Design review of a nanobody against a DNA repair methyltransferase

The target is methylated-DNA--[protein]-cysteine S-methyltransferase from Methylococcaceae: MPFIIQWVDNVSGAEELISFNTPVGRLLLSIRQDVITKADWVQEHGEEPSCDHQIKRYLAQYWTNPDIAIPVSLLRQGSAYRHTVWNALCQIPVGETVSYSVLAQKITSAARAVGNACRDNPYPLFIPCHRVVSASGIGGYCGQTEGYFMQVKHQLLAFEAAFKK

The starting nanobody is: QVQLQESGGGLVQAGDSLRLSCAASGRIDDFVLLGWFRQAPGKEREFVAASGLYTTAADSVKGRFTISRNNAKNTVYLQMNSLKPEDTAVYYCVATQVITNRGSGTFKIDVYWGQGTQVTVSS

The site centers on the target helix bearing His154, Gln155, Leu157, Ala158, Phe159 and Phe163, flanked by target loops around Pro23 and Ile138. The nanobody sets CDR1 against the helix, CDR2 by the first loop and CDR3 along the helix and second loop, with framework Phe37 and Phe47 extending the interface. Numbering is sequential along each chain, and residues belong to the binder unless marked as the target's. All structures and binding outcomes are computed rather than measured.

The first candidate, Gly52→Pro with Leu53→Gln, seems to hurt predicted binding. In CDR2, Leu53 packs against target Val24, Gln151 and Gln155, while its backbone hydrogen-bonds to target Pro23 and Gln155. Gln53 only grazes target Gln155, and Pro52 makes little contact. Lost hydrophobic packing or a backbone constrained by proline could be responsible.

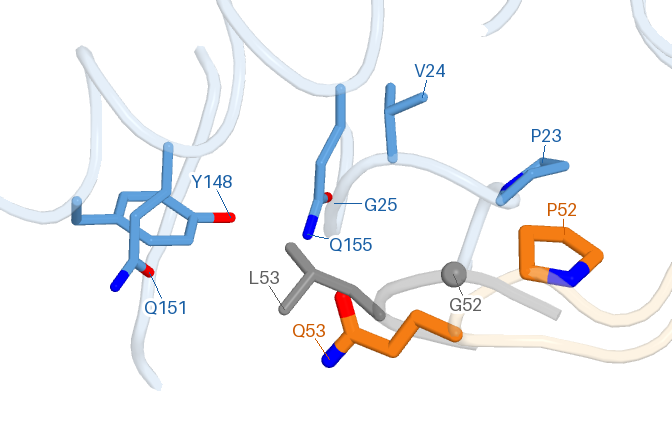
Gly52→Pro and Leu53→Gln near target Pro23, Val24 and Gln155, with old side chains gray, new ones orange and target residues blue. In every panel, a dashed line is a polar contact in that particular model; the text follows the consensus of the predictions, so the two can differ.

For Leu33→Met with Leu53→His, predicted binding moves downward. Met33 in CDR1 keeps leucine's contacts with target Ala158 and Phe159. His53 hydrogen-bonds to target Gln151 and still engages target Gln155, but lets go of target Pro23 and Val24. That points toward position 53, although neither mutation is tested alone.

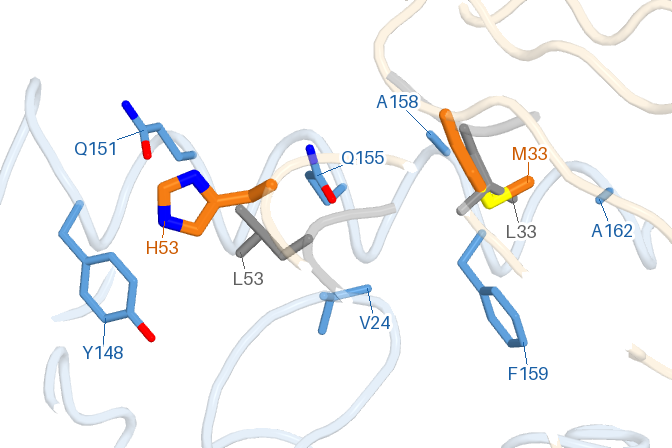
Leu33→Met and Leu53→His near target Val24, Gln151, Gln155 and Phe159.

The Leu53→Asp candidate is predicted to be a severely impaired binder. It has no reliable placement on the target, so its contacts are unknown. A plausible cause is the cost of burying a carboxylate where leucine lies against target Val24.

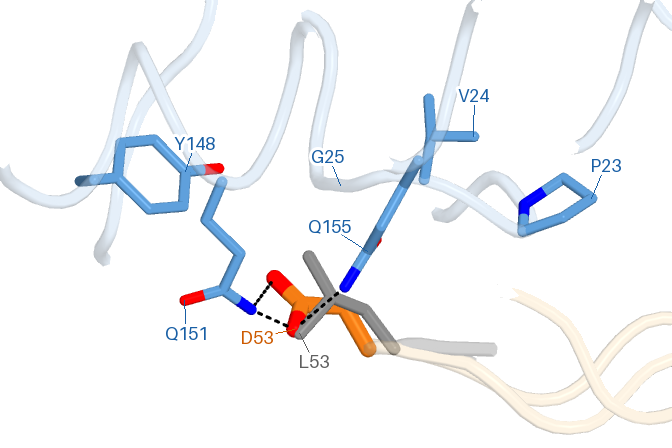
Leu53→Asp near target Pro23, Val24, Gln151 and Gln155.

Introduced together, Val32→Ala and Tyr54→Gly leave modelled affinity about the same. Ala32 gives up most of valine's packing against target His154, Gln155 and Ala158. Gly54 trades the ring's contacts with target Asn21, Thr22 and Gly25 for a backbone hydrogen bond to target Pro23. Phe31 and Leu33 gain contacts with target Gln155, which may offset the losses. The starting design remains the current lead.

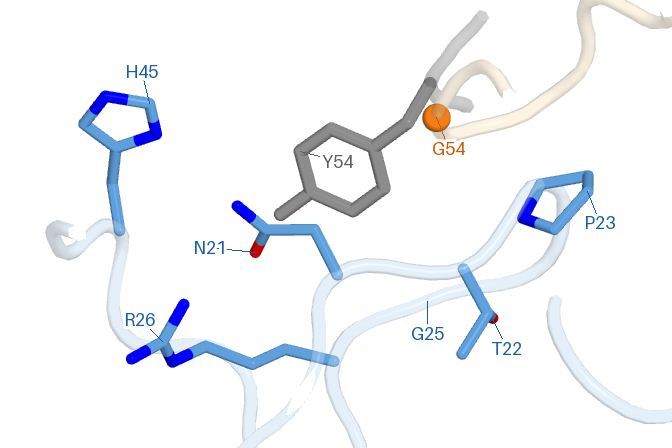
Tyr54→Gly near target Asn21, Thr22, Pro23 and Gly25.

Leu33→Thr with Val98→Asp yields a binder expected to grip less firmly than the current lead. The shorter, polar Thr33 loses target Ala158 and Phe159, while Asp98 in CDR3 still touches target His154, as valine does. The binder also shifts, and Val32 loses packing. Uncovering the hydrophobic patch may be the cost, but the new charge could contribute.

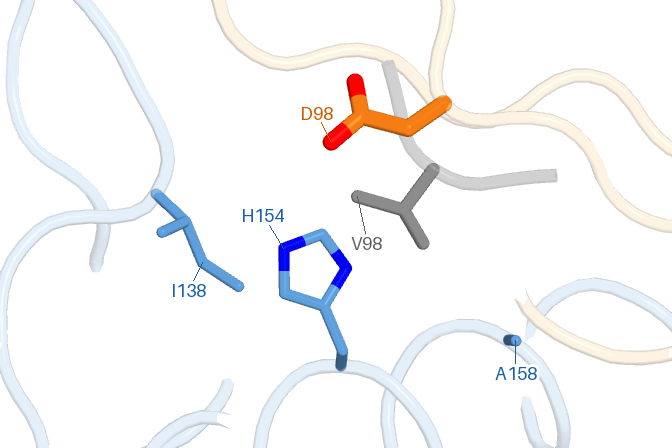
Val98→Asp near target Ile138, His154 and Ala158.

Tyr54→Arg seems neutral for predicted binding. Of tyrosine's partners, arginine keeps only target Asn21. It adds a hydrogen bond to the backbone of target Glu44 but brings its positive charge close to target Arg26, so gains and penalties may cancel.

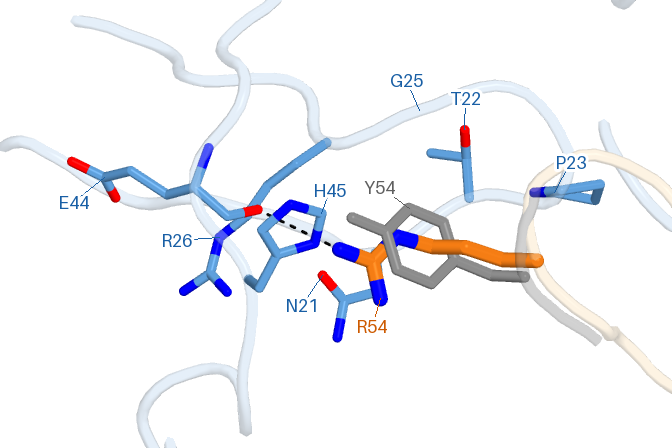
Tyr54→Arg near target Asn21, Arg26 and Glu44.

With Val98→Asn, computed binding shows no clear movement. Valine's contact with target His154 disappears, and asparagine finds no stable partner. Elsewhere, Phe47 and Leu53 exchange some contacts for others. Valine's packing here therefore looks dispensable.

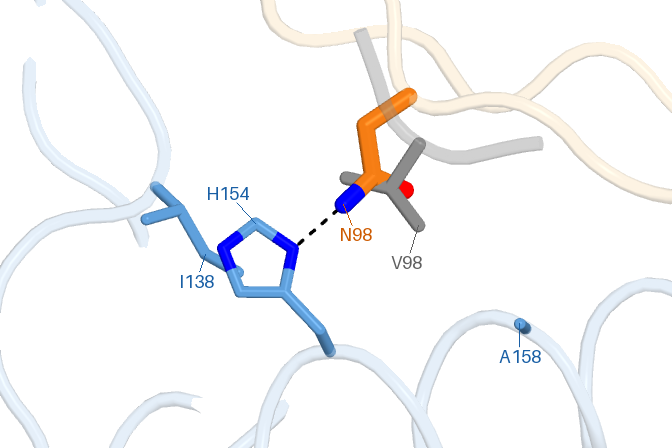
Val98→Asn near target Ile138, His154 and Ala158.

The candidate combining Leu33→Ser and Leu53→Glu is a far poorer binder by prediction, with no dependable bound arrangement. Both leucines normally cover nonpolar surface, at target Phe159 and Val24 respectively, which a small hydroxyl and an acid probably suit badly. Their shares of the loss cannot be separated.

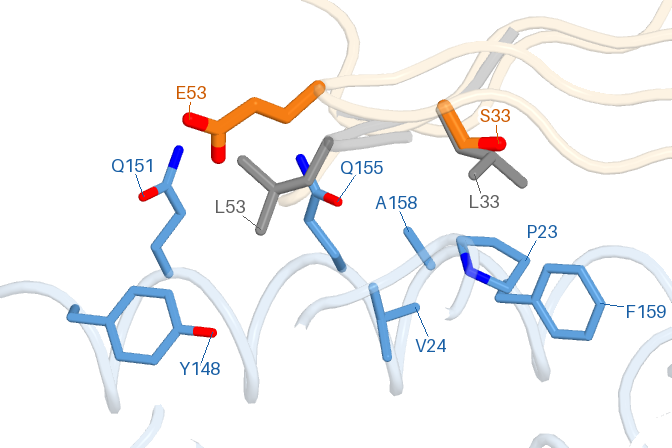
Leu33→Ser and Leu53→Glu, overlaid on the earlier design's pose, near target Val24, Gln155 and Phe159.

Introduced into CDR3, Ile109→Val roughly conserves predicted affinity. Valine is one carbon smaller yet retains contact with target Leu157 and Ala161, suggesting that a compact aliphatic group suffices. Farther away, Leu53 trades target Pro23 and Val24 for target Tyr148 without an evident net cost.

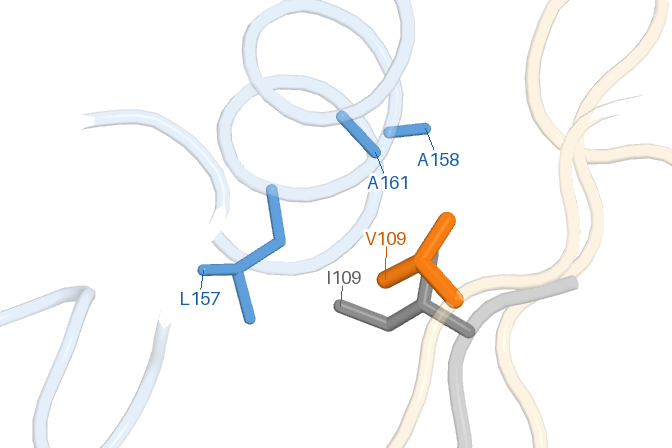
Ile109→Val near target Leu157, Ala158 and Ala161.

Ile109→Trp yields a binder expected to hold the target far less firmly. No trustworthy complex emerges. Since isoleucine and valine both fit against target Leu157 and Ala161, the indole is probably too bulky. The starting design is still the current lead.

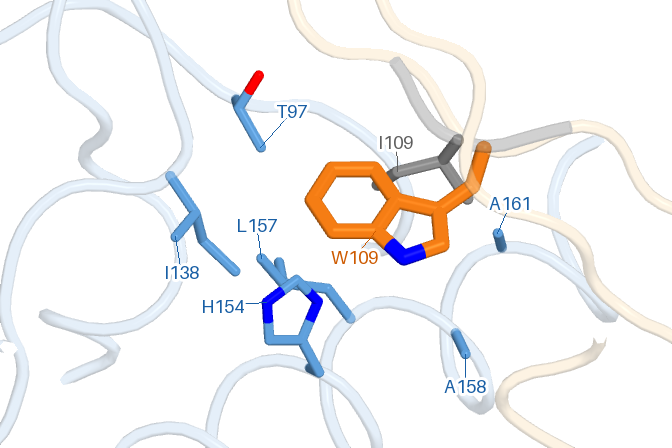
Ile109→Trp near target Ile138, Leu157 and Ala161.

Phe31→Ser seems to help predicted binding. Phe31 in CDR1 has no lasting contact, whereas Ser31 hydrogen-bonds through its backbone to target Gln155, even as Val32 loses its packing against the helix. Removing the ring may let the loop settle differently. This candidate becomes the current lead.

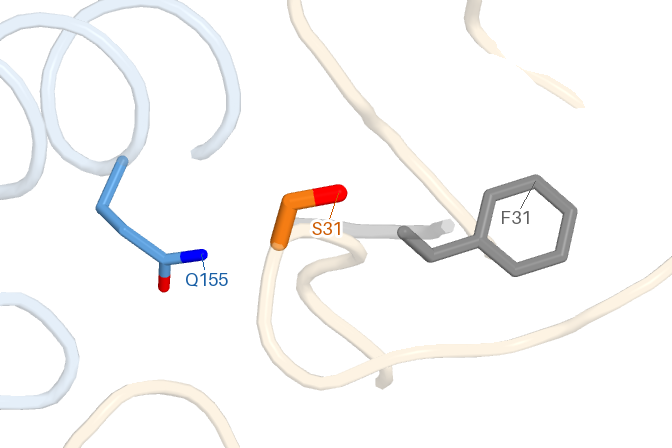
Phe31→Ser near target Gln155, with the earlier binder overlaid on the new pose.

Adding Gly52→Leu moves predicted binding sharply upward. Glycine only brushes target Pro23 and Gln155, while leucine packs against both and reaches target Phe159. It appears to fill a largely hydrophobic gap between the target's loop and helix. Val32 also regains target Gln155 and Ala158, and Tyr54 picks up target Pro23 while leaving target Gly25 and Arg26. The mutation is carried forward.

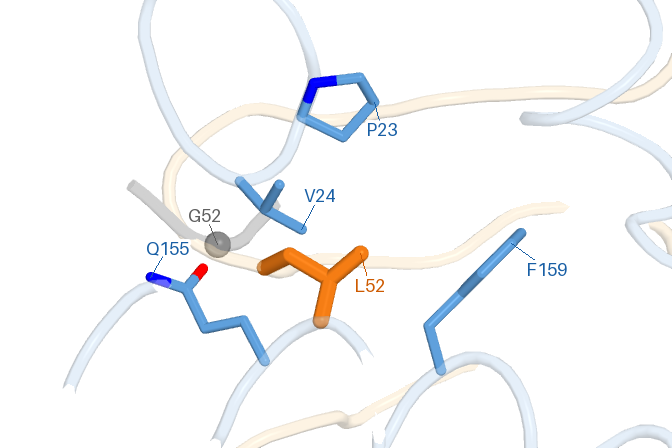
Gly52→Leu near target Pro23, Val24, Gln155 and Phe159.

The candidate with Ser31→Leu and Tyr54→Gly is predicted to be an improved binder. In the current lead Ser31 no longer holds a steady contact, and Leu31 makes none either. Gly54 sheds tyrosine's packing against target Asn21 and Pro23 but keeps the backbone hydrogen bond to the latter. These contacts do not explain the gain, and neither mutation can take the credit alone. Both are carried forward.

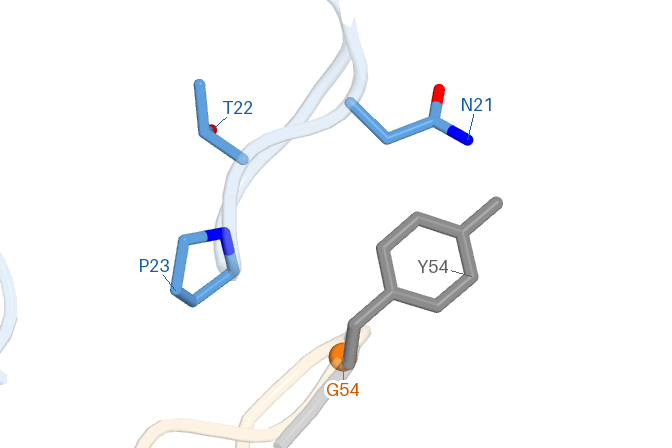
Tyr54→Gly near target Asn21, Thr22 and Pro23.

Thr100→Ser appears to make little difference to modelled binding. This CDR3 residue rests against target Ile138 in either form, and serine adds a hydrogen bond to that residue's backbone. The bond may merely replace one with water. The current lead keeps threonine.

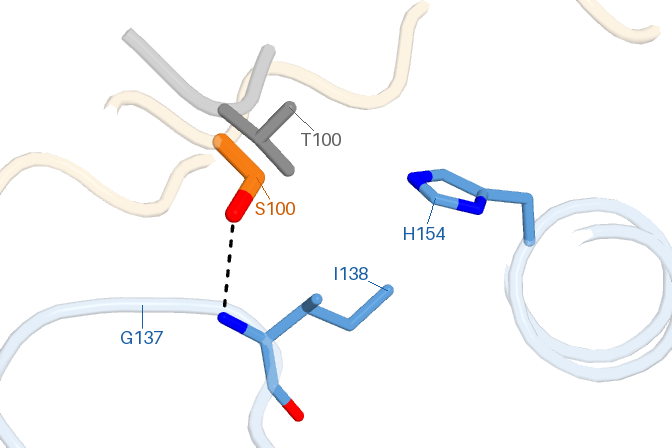
Thr100→Ser near target Gly137, Ile138 and His154.

The reversion Leu52→Gly sends predicted binding downward. Glycine forms a backbone hydrogen bond with target Pro23 but gives up leucine's packing against target Pro23, Gln155 and Phe159. Val32 also loses helix contacts, and new ones from Leu31 apparently do not compensate. This supports the idea that Leu52 fills a gap, and leucine stays.

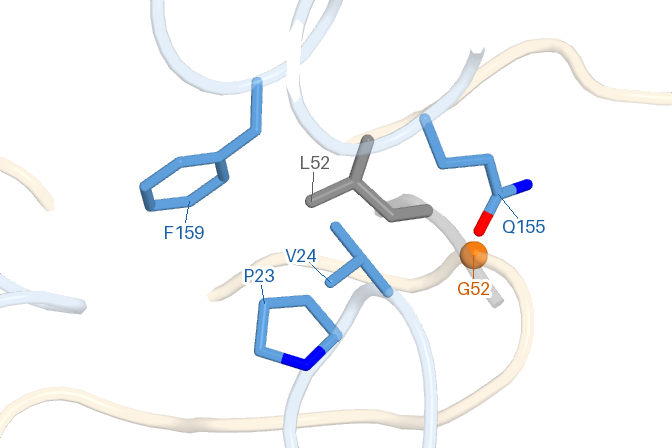
Leu52→Gly near target Pro23, Val24, Gln155 and Phe159.

The best design overall carries Phe31→Leu, Gly52→Leu and Tyr54→Gly. It has a confidently modelled interface and is predicted to bind far better than the start.

Its sequence is: QVQLQESGGGLVQAGDSLRLSCAASGRIDDLVLLGWFRQAPGKEREFVAASLLGTTAADSVKGRFTISRNNAKNTVYLQMNSLKPEDTAVYYCVATQVITNRGSGTFKIDVYWGQGTQVTVSS

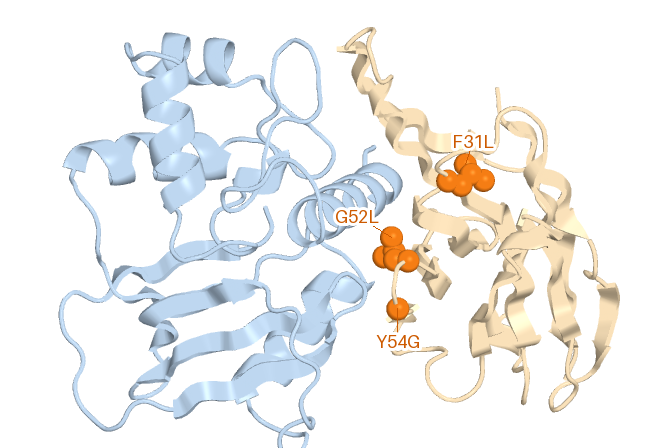
The final complex, with the target pale blue, the binder pale orange and side chains that differ from the start as orange spheres.

The predictions favor hydrophobic coverage of the target helix and its neighboring loops. The clearest preference is for leucine at 52, bridging target Pro23, Gln155 and Phe159. They also favor keeping Leu53 against target Val24 and Leu33 against target Ala158 and Phe159, though position 33 is only changed alongside other mutations. Position 109 suits a compact aliphatic side chain beside target Leu157. The aromatics Phe37 and Phe47 near target Phe163, and Phe107 near target Ile138, carry the edges of the interface but are untested.

Positions 31, 54, 98 and 100 allow more latitude, and at 54 a backbone hydrogen bond to target Pro23 appears sufficient. The predictions argue against an acid at 53, tryptophan at 109 and a return to glycine at 52, and more tentatively against other polar replacements for Leu33 or Leu53.